Biochemist: A loop isoleucine stands out at this site, offering the binder both its side chain and its backbone. The target is a bacterial Zn-ribbon domain-containing OB-fold protein, paired with an 86-residue minibinder.

The target sequence: MGGRPGRVSASSSSLEPRARRPIVPFLRLPERGEPHLVGQRCQGCGAVYLSSRRACSRCFAQGPFEEIPLSRRGALWVYSIVHQSSPGVPVPYVVGVVDLPEGVAVRCNIIDVAPDPARLRFGMPVEMTTAVSQQDREGNDVVAFYFRPVER

The starting binder: MSFSEFISTVQKILGDYEKKYMKTGSLKKKEEYLREALREMKYLASQNGYSDEDFEQEIEDFVNHMQPFGFAFSYYEIMEILEEVN

The predicted pose of the binder on its target:
């Protein structure tokens, strides 16, 4: 009798090195290859979500969902320039919603662009990047994702 | 309470936490308020026949929601803290 396959993701440590952790489960940090987001695609209707779901909000099926890799490029649908945030967070900065080709929208900071309406436009192409955003209480690097204009 | 009502109450607890979070610059206070919210959610679940697994999606959605505001905790950090609170 063999072991139980498919139960080794977290226990094998191959996906989550102790020195680096993603800020959210849908950010993947492969040992080889580029960091990317994953989506959860409803097998009933094809709707794609970023987070785990018990049921599809569109067709109400209770799963299953298929995990799919998401494109690292998208289009800036809308943005806001934030002038007040939690204490200690430097302002201003840009928050946007990025439409990915797979049909999912991603809210995140838009970086490497001046926080100025003259530098931003609806529909502009953006690409994903990552950086260590903080240390957690155990000293692990926490990696966050951002989008930035393709043409900087 | 129904599952729908349970989730709505969890969302209210997290919304109240967000308000407290946004008022302090102290990481220690941010964590103290988080622990309070997680204890409330865990207690609510236990009193209504639910478990921690029943609100994990709400935590993931909350971290994603807070990410643009420089949220101090990763999803995994919150899960570790959740295991510590009773």
């Amino acid at each position: 009798m063999g072991g139980r396959p498919g139960r080794v993701s977290a226990s094998s440590s191959s996906l989550e090195p102790r020195a680096r952790r993603p800020i959210v489960p849908f950010l993947r940090l492969p040992e080889r290859g580029e960091p990317h987001l994953v989506g959860q695609r409803c097998q009933g209707c094809g709707a794609v979500y970023l987070s785990s779901r018990r049921a599809c909000s569109r067709c109400f099926a209770q799963g299953p969902f298929e995990e799919i890799p998401l494109s690292r490029r998208g289009a800036l649908w809308v943005y806001s320039i934030v002038h007040q945030s939690s204490p200690g967070v430097p302002v201003p900065y840009v928050v946007g919603v990025v439409d990915l080709p797979e049909g999912v929208a991603v809210r995140c900071n838009i970086i490497d662009v001046a926080p100025d309406p003259a530098r931003l436009r609806f529909g502009m192409p953006v690409e994903m990047t990552t950086a260590v955003s903080q240390q957690d209480r155990e000293g692990n690097d926490v990696v966050a994702f951002y989008f930035r204009p393709v043409e900087r | 309470m129904s599952f729908s009502e349970f989730i709505s109450t969890v969302q209210k607890i997290l919304g109240d936490y967000e308000k407290k979070y946004m008022k302090t610059g102290s990481l220690k206070k941010k964590e103290e308020y988080l622990r309070e919210a997680l204890r409330e959610m865990k207690y609510l679940a236990s009193q209504n026949g639910y478990s921690d697994e029943d609100f994990e999606q709400e935590i993931e959605d909350f971290v994603n929601h807070m990410q643009p505001f420089g949220f101090a905790f990763s999803y995994y950090e919150i899960m570790e803290i959740l295991e510590e609170v009773n």

Structural biologist: That isoleucine is the target's I23. Every structure and outcome here is a computed prediction, with no laboratory measurement behind it.

Biochemist: The binder's loop residue A72 makes a backbone hydrogen bond to target Q134. Is A72G harmful or helpful?

Structural biologist: Neither, apparently, so the starting design remains the current lead. In the model, G72 only grazes Q134, while binder Q57 gains a hydrogen bond to target S51. The alanine's methyl group seems dispensable.

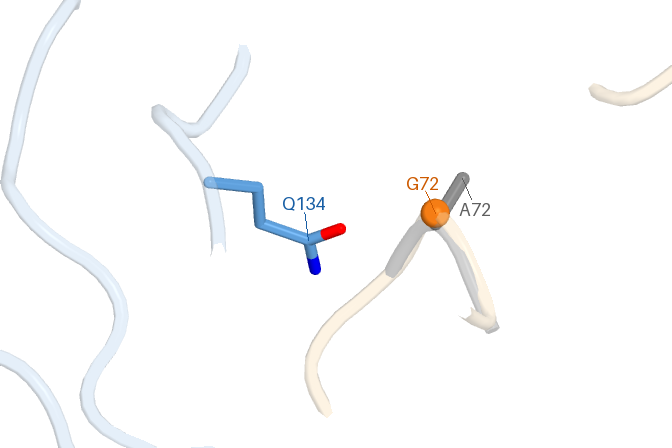
A72G beside target Q134, with the old side chain gray, the new one orange and target residues blue. Here and below, any dashes link polar atoms that lie close in one sampled model; the text counts only contacts that most of the models share.

Biochemist: M22, in binder helix 1, rests against target S85 and S86. Estimate whether M22Q improves, impairs or maintains binding.

Structural biologist: It likely maintains binding and is not carried forward. Glutamine gives up S85 but hydrogen-bonds to S86, plausibly an even trade on this polar loop.

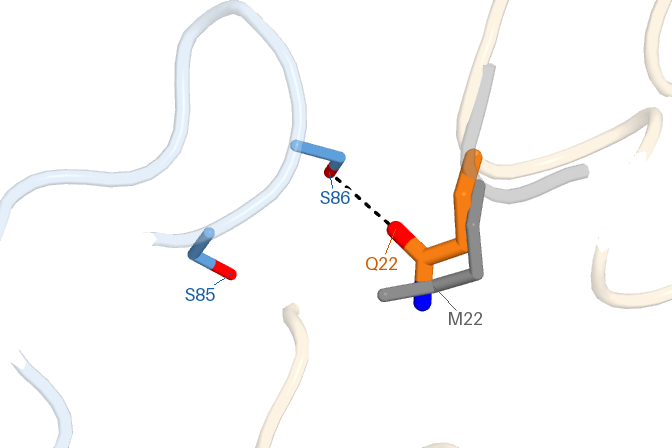
M22Q with target S85 and S86.

Biochemist: The binder's loop residue S74 sits against target I23 and V142. E77, in helix 4, touches target D136 and R137 and hydrogen-bonds to the latter's backbone. Does S74V+E77W sacrifice binding strength?

Structural biologist: Yes, a great deal of predicted strength, so neither is kept. V74 touches Q134 and V142 but leaves I23, and W77 lies against R137 without the hydrogen bond. Binder Y76 also moves off target P22 and P25. Added bulk may displace this segment, though either replacement could be responsible.

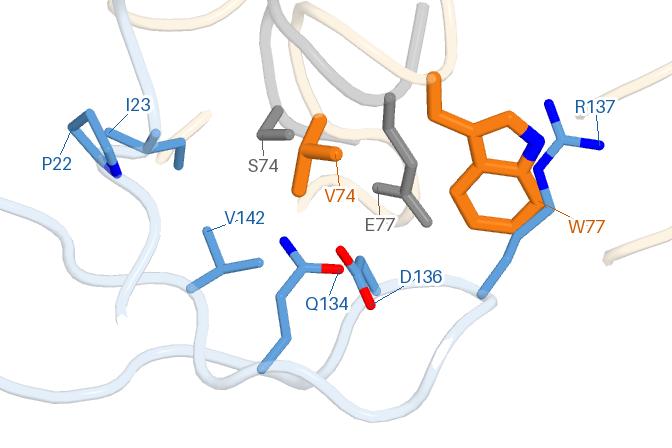
S74V+E77W with target P22, I23, Q134, D136, R137 and V142.

Biochemist: E60Q+S74E changes that serine together with E60, which leans on target P25 from helix 3. Briefly, what is the expected effect?

Structural biologist: Binding is expected to diminish sharply, and the current lead stays. Q60 still touches P25, but E74 loses I23 and V142 and lies near the target's acidic D136. I suspect the longer side chain and charge repulsion at 74, although the pair does not separate the effects.

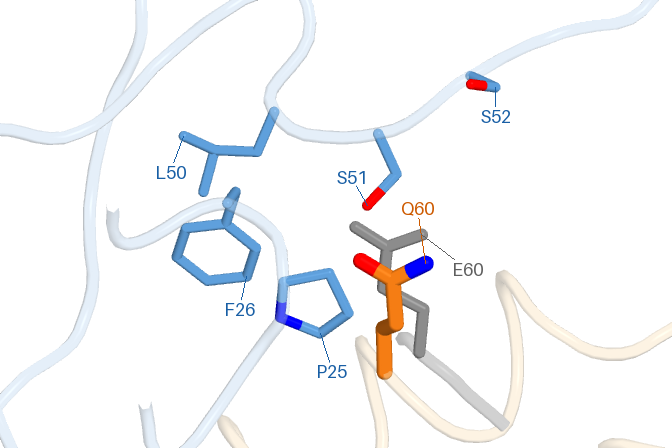
E60Q with target P25, F26, L50, S51 and S52.

Biochemist: Does E77H alone, replacing the glutamate against target D136 and R137, compromise binding relative to the current lead?

Structural biologist: Yes, it is predicted to, so glutamate stays. Histidine still touches and hydrogen-bonds to R137 but loses D136, and the binder's loop loses contacts with target Q134 and V142. An acid may suit the neighboring arginine better, even with D136 close by.

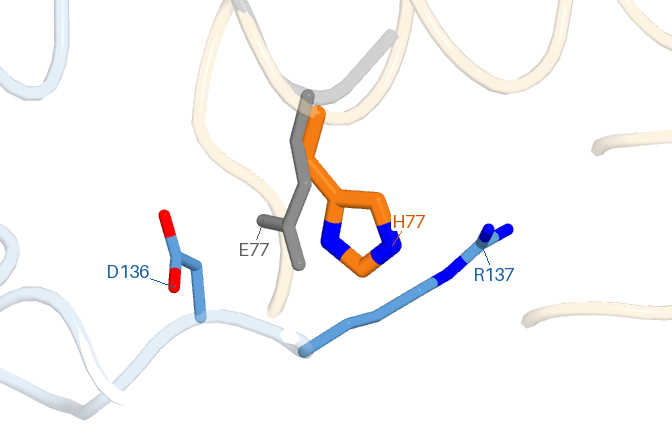
E77H with target D136 and R137.

Biochemist: Q67 in helix 3 contacts target I23, while the binder's loop residue F69 brushes target S85, S86, V89 and Y93. Is Q67M+F69I likely to strengthen binding?

Structural biologist: Yes, that is the prediction, and this candidate becomes the current lead. M67 keeps I23 and reaches target F145, while I69 stays as peripheral as phenylalanine. A flexible nonpolar chain probably suits I23 and F145 better than an amide, but either replacement may contribute.

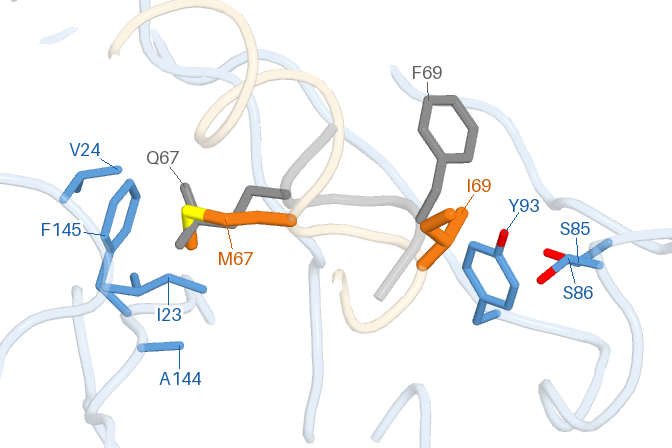
Q67M+F69I with target I23, V24, S85, S86, Y93, A144 and F145.

Biochemist: In this lead, N64 of helix 3 touches target F26 and hydrogen-bonds to the backbone of target R107. E84 of helix 4 forms a salt bridge with target R137. Is N64E+E84D harmful or helpful?

Structural biologist: Harmful, by the prediction, and both are dropped. E64 keeps F26 but loses the hydrogen bond, as a carboxylate lacks the amide's donor. The shorter D84 has no stable partner. Either loss could explain the decline.

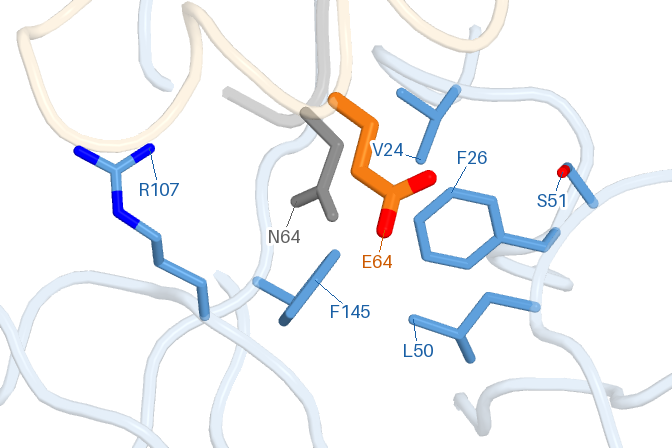
N64E with target V24, F26, L50, S51, R107 and F145.

Biochemist: The binder's loop residue P68 touches target V95 and makes a backbone hydrogen bond to N109. E80 in helix 4 pairs with target R21, near the like-charged E138. What is your estimate for P68I+E80Q?

Structural biologist: Predicted binding is maintained, and the current lead is unchanged. I68 keeps proline's contacts and adds target Y93 and C108, but Q80 loses the salt bridge, and hydrogen bonds to target R107 disappear. Extra packing may offset those polar losses.

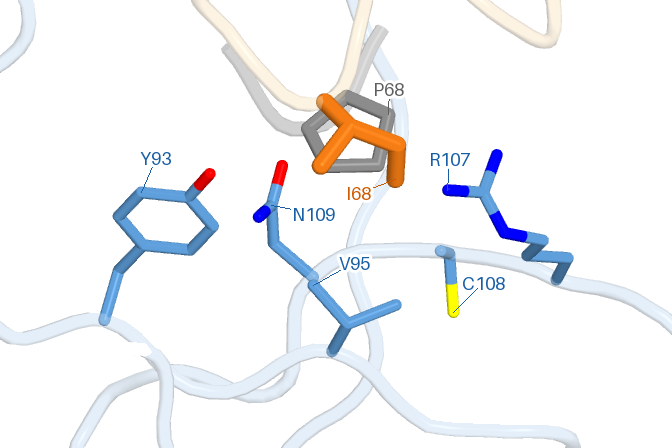
P68I with target Y93, V95, R107, C108 and N109.

Biochemist: E77D shortens the binder's acid against target D136 and R137. Does that sacrifice binding strength?

Structural biologist: No, computed strength is preserved, though the lead keeps glutamate. Aspartate retains both contacts and the hydrogen bond to the R137 backbone. Set beside histidine, this suggests that the carboxylate matters more than its exact reach.

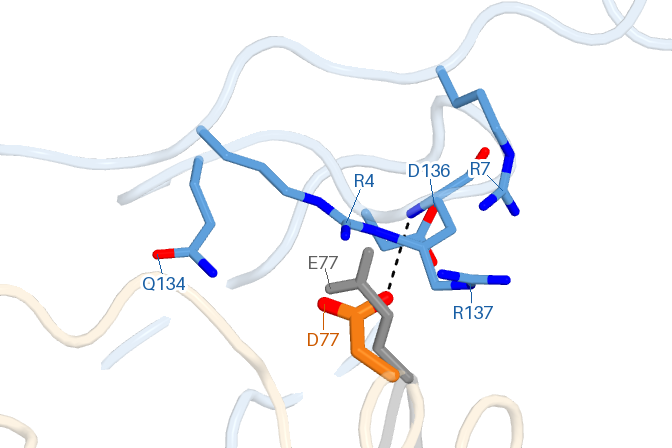
E77D with target R4, R7, Q134, D136 and R137.

Biochemist: In helix 3, V63 nestles against target I23 and V24, and H65 hydrogen-bonds to target R107 through both backbone and side chain. For my report, what is the expected effect of V63M+H65K?

Structural biologist: It is expected to diminish binding and is set aside. M63 keeps only V24, K65 hardly reaches R107, and binder N64 loses its bond there too. Lysine may be unwelcome beside an arginine, and methionine may fit less neatly than compact valine.

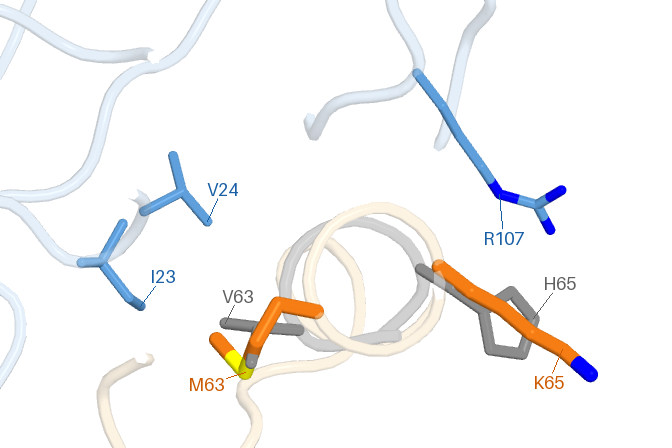
V63M+H65K with target I23, V24 and R107.

Biochemist: N64V+M67Y replaces the asparagine at target F26 and R107, and the methionine at target I23 and F145. Does it compromise binding relative to the current lead?

Structural biologist: Yes, in the model it does, so neither is adopted. Y67 adds target C108, A144 and Y146 and a hydrogen bond to the F145 backbone, while V64 keeps F26 but cannot bond to R107. More contacts need not mean a better design. Both candidates that replace N64 fare worse, which hints at a role for its amide without isolating it.

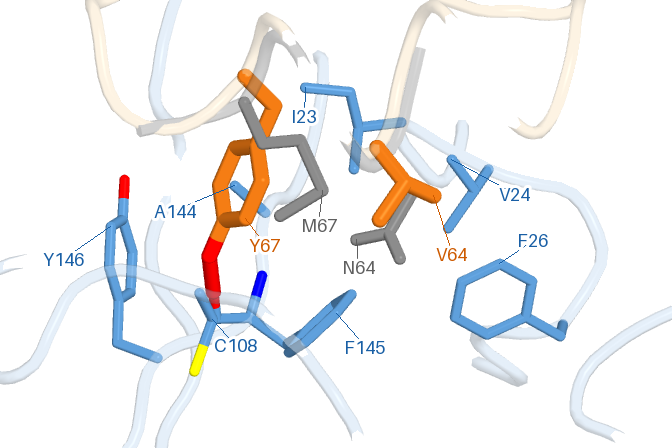
N64V+M67Y with target I23, V24, F26, C108, A144, F145 and Y146.

Biochemist: F3 in helix 1 lies against target R54. Is F3W+M67L, which also changes that methionine, likely to strengthen binding?

Structural biologist: No, it is predicted to be neutral, and the current lead stands. W3 still meets R54, and L67 still meets I23 and F145, so similar side chains seem acceptable. The bond from binder N64 to target R107 also goes, suggesting that it is not indispensable.

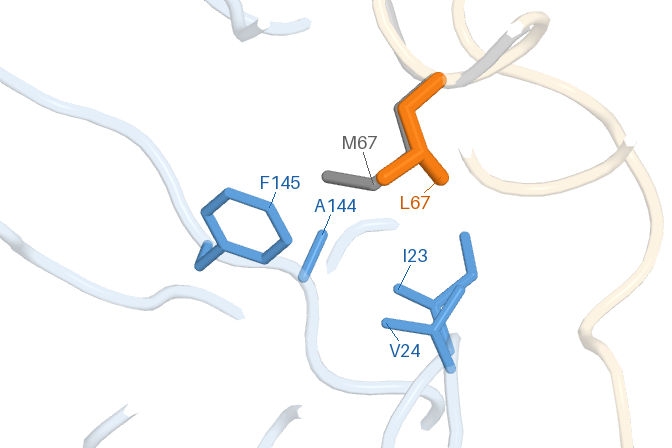
M67L with target I23, V24, A144 and F145.

Biochemist: Is S74F by itself, at the loop serine touching target I23 and V142, harmful or helpful?

Structural biologist: Very harmful, apparently, so serine stays. F74 finds no lasting contact, and the modelled binder shifts, losing the salt bridge from its D54 to target R54. Valine, glutamate and phenylalanine at 74 all appear in much poorer candidates, so I infer that there is little room here.

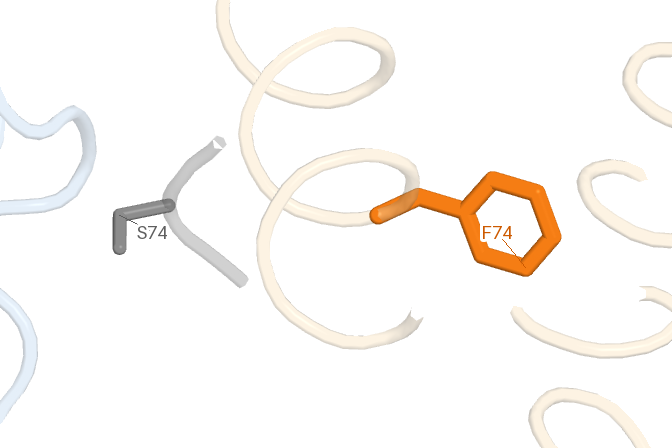
S74F, with the earlier binder superposed on this candidate's pose.

Biochemist: Y75 in helix 4 rests on target P25 and shares a backbone-to-backbone hydrogen bond with target I23. Would you estimate that Y75N improves, impairs or maintains binding?

Structural biologist: It is predicted to impair binding severely and is discarded. N75 has no settled contact, and the binder sits differently on the target. Asparagine has the same backbone groups, so the ring's fit against proline presumably helps hold that hydrogen bond in register.

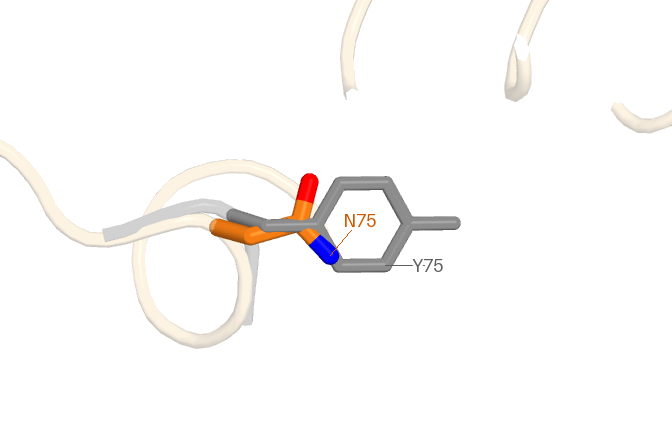
Y75N, with the earlier binder superposed on this candidate's pose.

Biochemist: Its neighbor Y76 lies against target P22 and P25. M67Q+Y76E replaces it and restores glutamine where methionine meets target I23 and F145. Is binding strength sacrificed?

Structural biologist: Yes, heavily, according to the prediction, and the current lead stays. The binder takes another pose, with E76 off the target and Q67 against target V24. Since the starting design accommodates Q67, the likelier cause is placing a charge where a ring covers prolines.

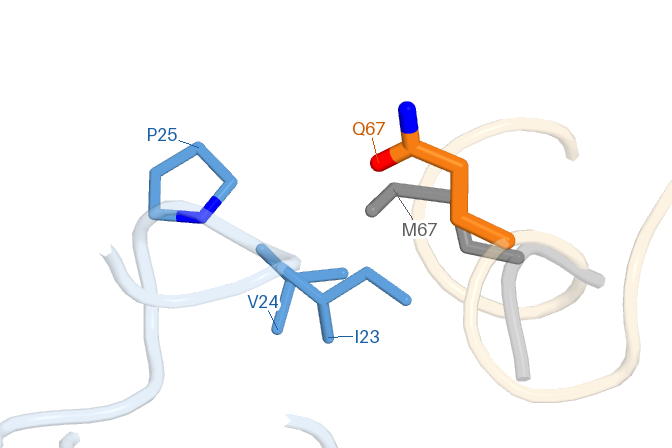
M67Q with target I23, V24 and P25, the earlier binder superposed on this candidate's pose.

Biochemist: The binder's loop residue I69 only skims target S85, S86, V89 and Y93. In short, what do you expect of I69A?

Structural biologist: It is expected to enhance binding and becomes the current lead. A69 itself makes little contact, so its own interactions do not explain the gain. Binder M22 regains target S85 and M67 reaches target C108, perhaps because a smaller side chain lets its neighbors settle closer.

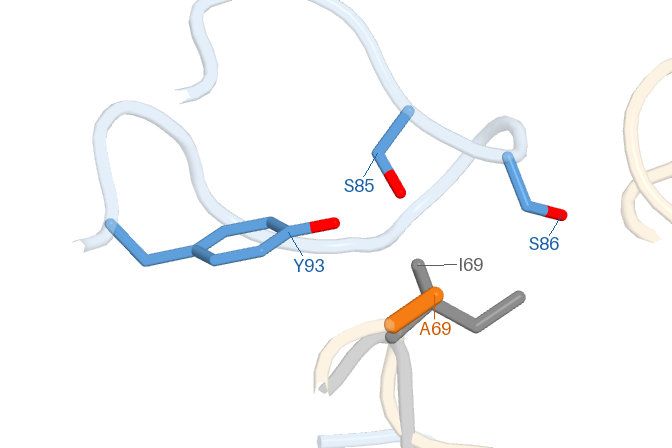
I69A with target S85, S86 and Y93.

Biochemist: Which design is best overall?

Structural biologist: That one, which differs from the start by Q67M+F69A. It ranks far above the start, and its interface is predicted with confidence.

Its sequence: MSFSEFISTVQKILGDYEKKYMKTGSLKKKEEYLREALREMKYLASQNGYSDEDFEQEIEDFVNHMMPAGFAFSYYEIMEILEEVN

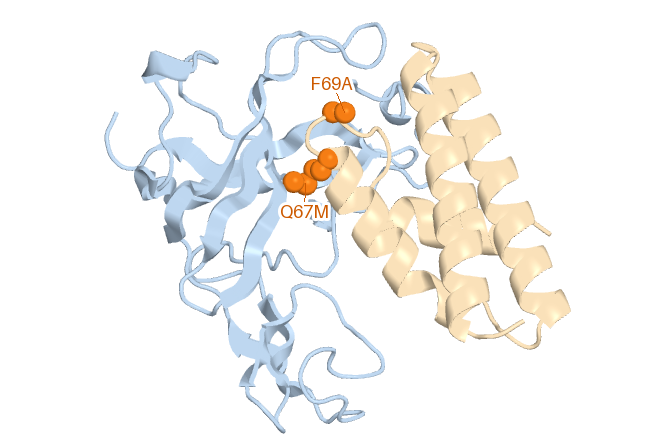
The whole final complex, with the target pale blue, the binder pale orange and the side chains of Q67M+F69A as orange spheres.

Biochemist: So what does this target want from a binder?

Structural biologist: The predictions favor covering the target loop from P22 to F26. That means a small residue at binder position 74, and aromatic rings at 75 and 76 against the prolines, with the backbone of 75 bonded to target I23. They also favor a nonpolar chain such as methionine or leucine at 67, reaching target F145, and a small side chain at 69.

Around that core, they favor an acid of either length at 77 beside target R137. On the weaker evidence of paired replacements, they favor keeping binder V63, the hydrogen-bonding N64 and H65 at target R107, and the E84 salt bridge. Binder positions 3, 22, 68, 72 and 80 tolerate the replacements tried. The main things to avoid are bulk or negative charge at 74, removing the acid at 77, and trading either tyrosine for a smaller polar or charged residue.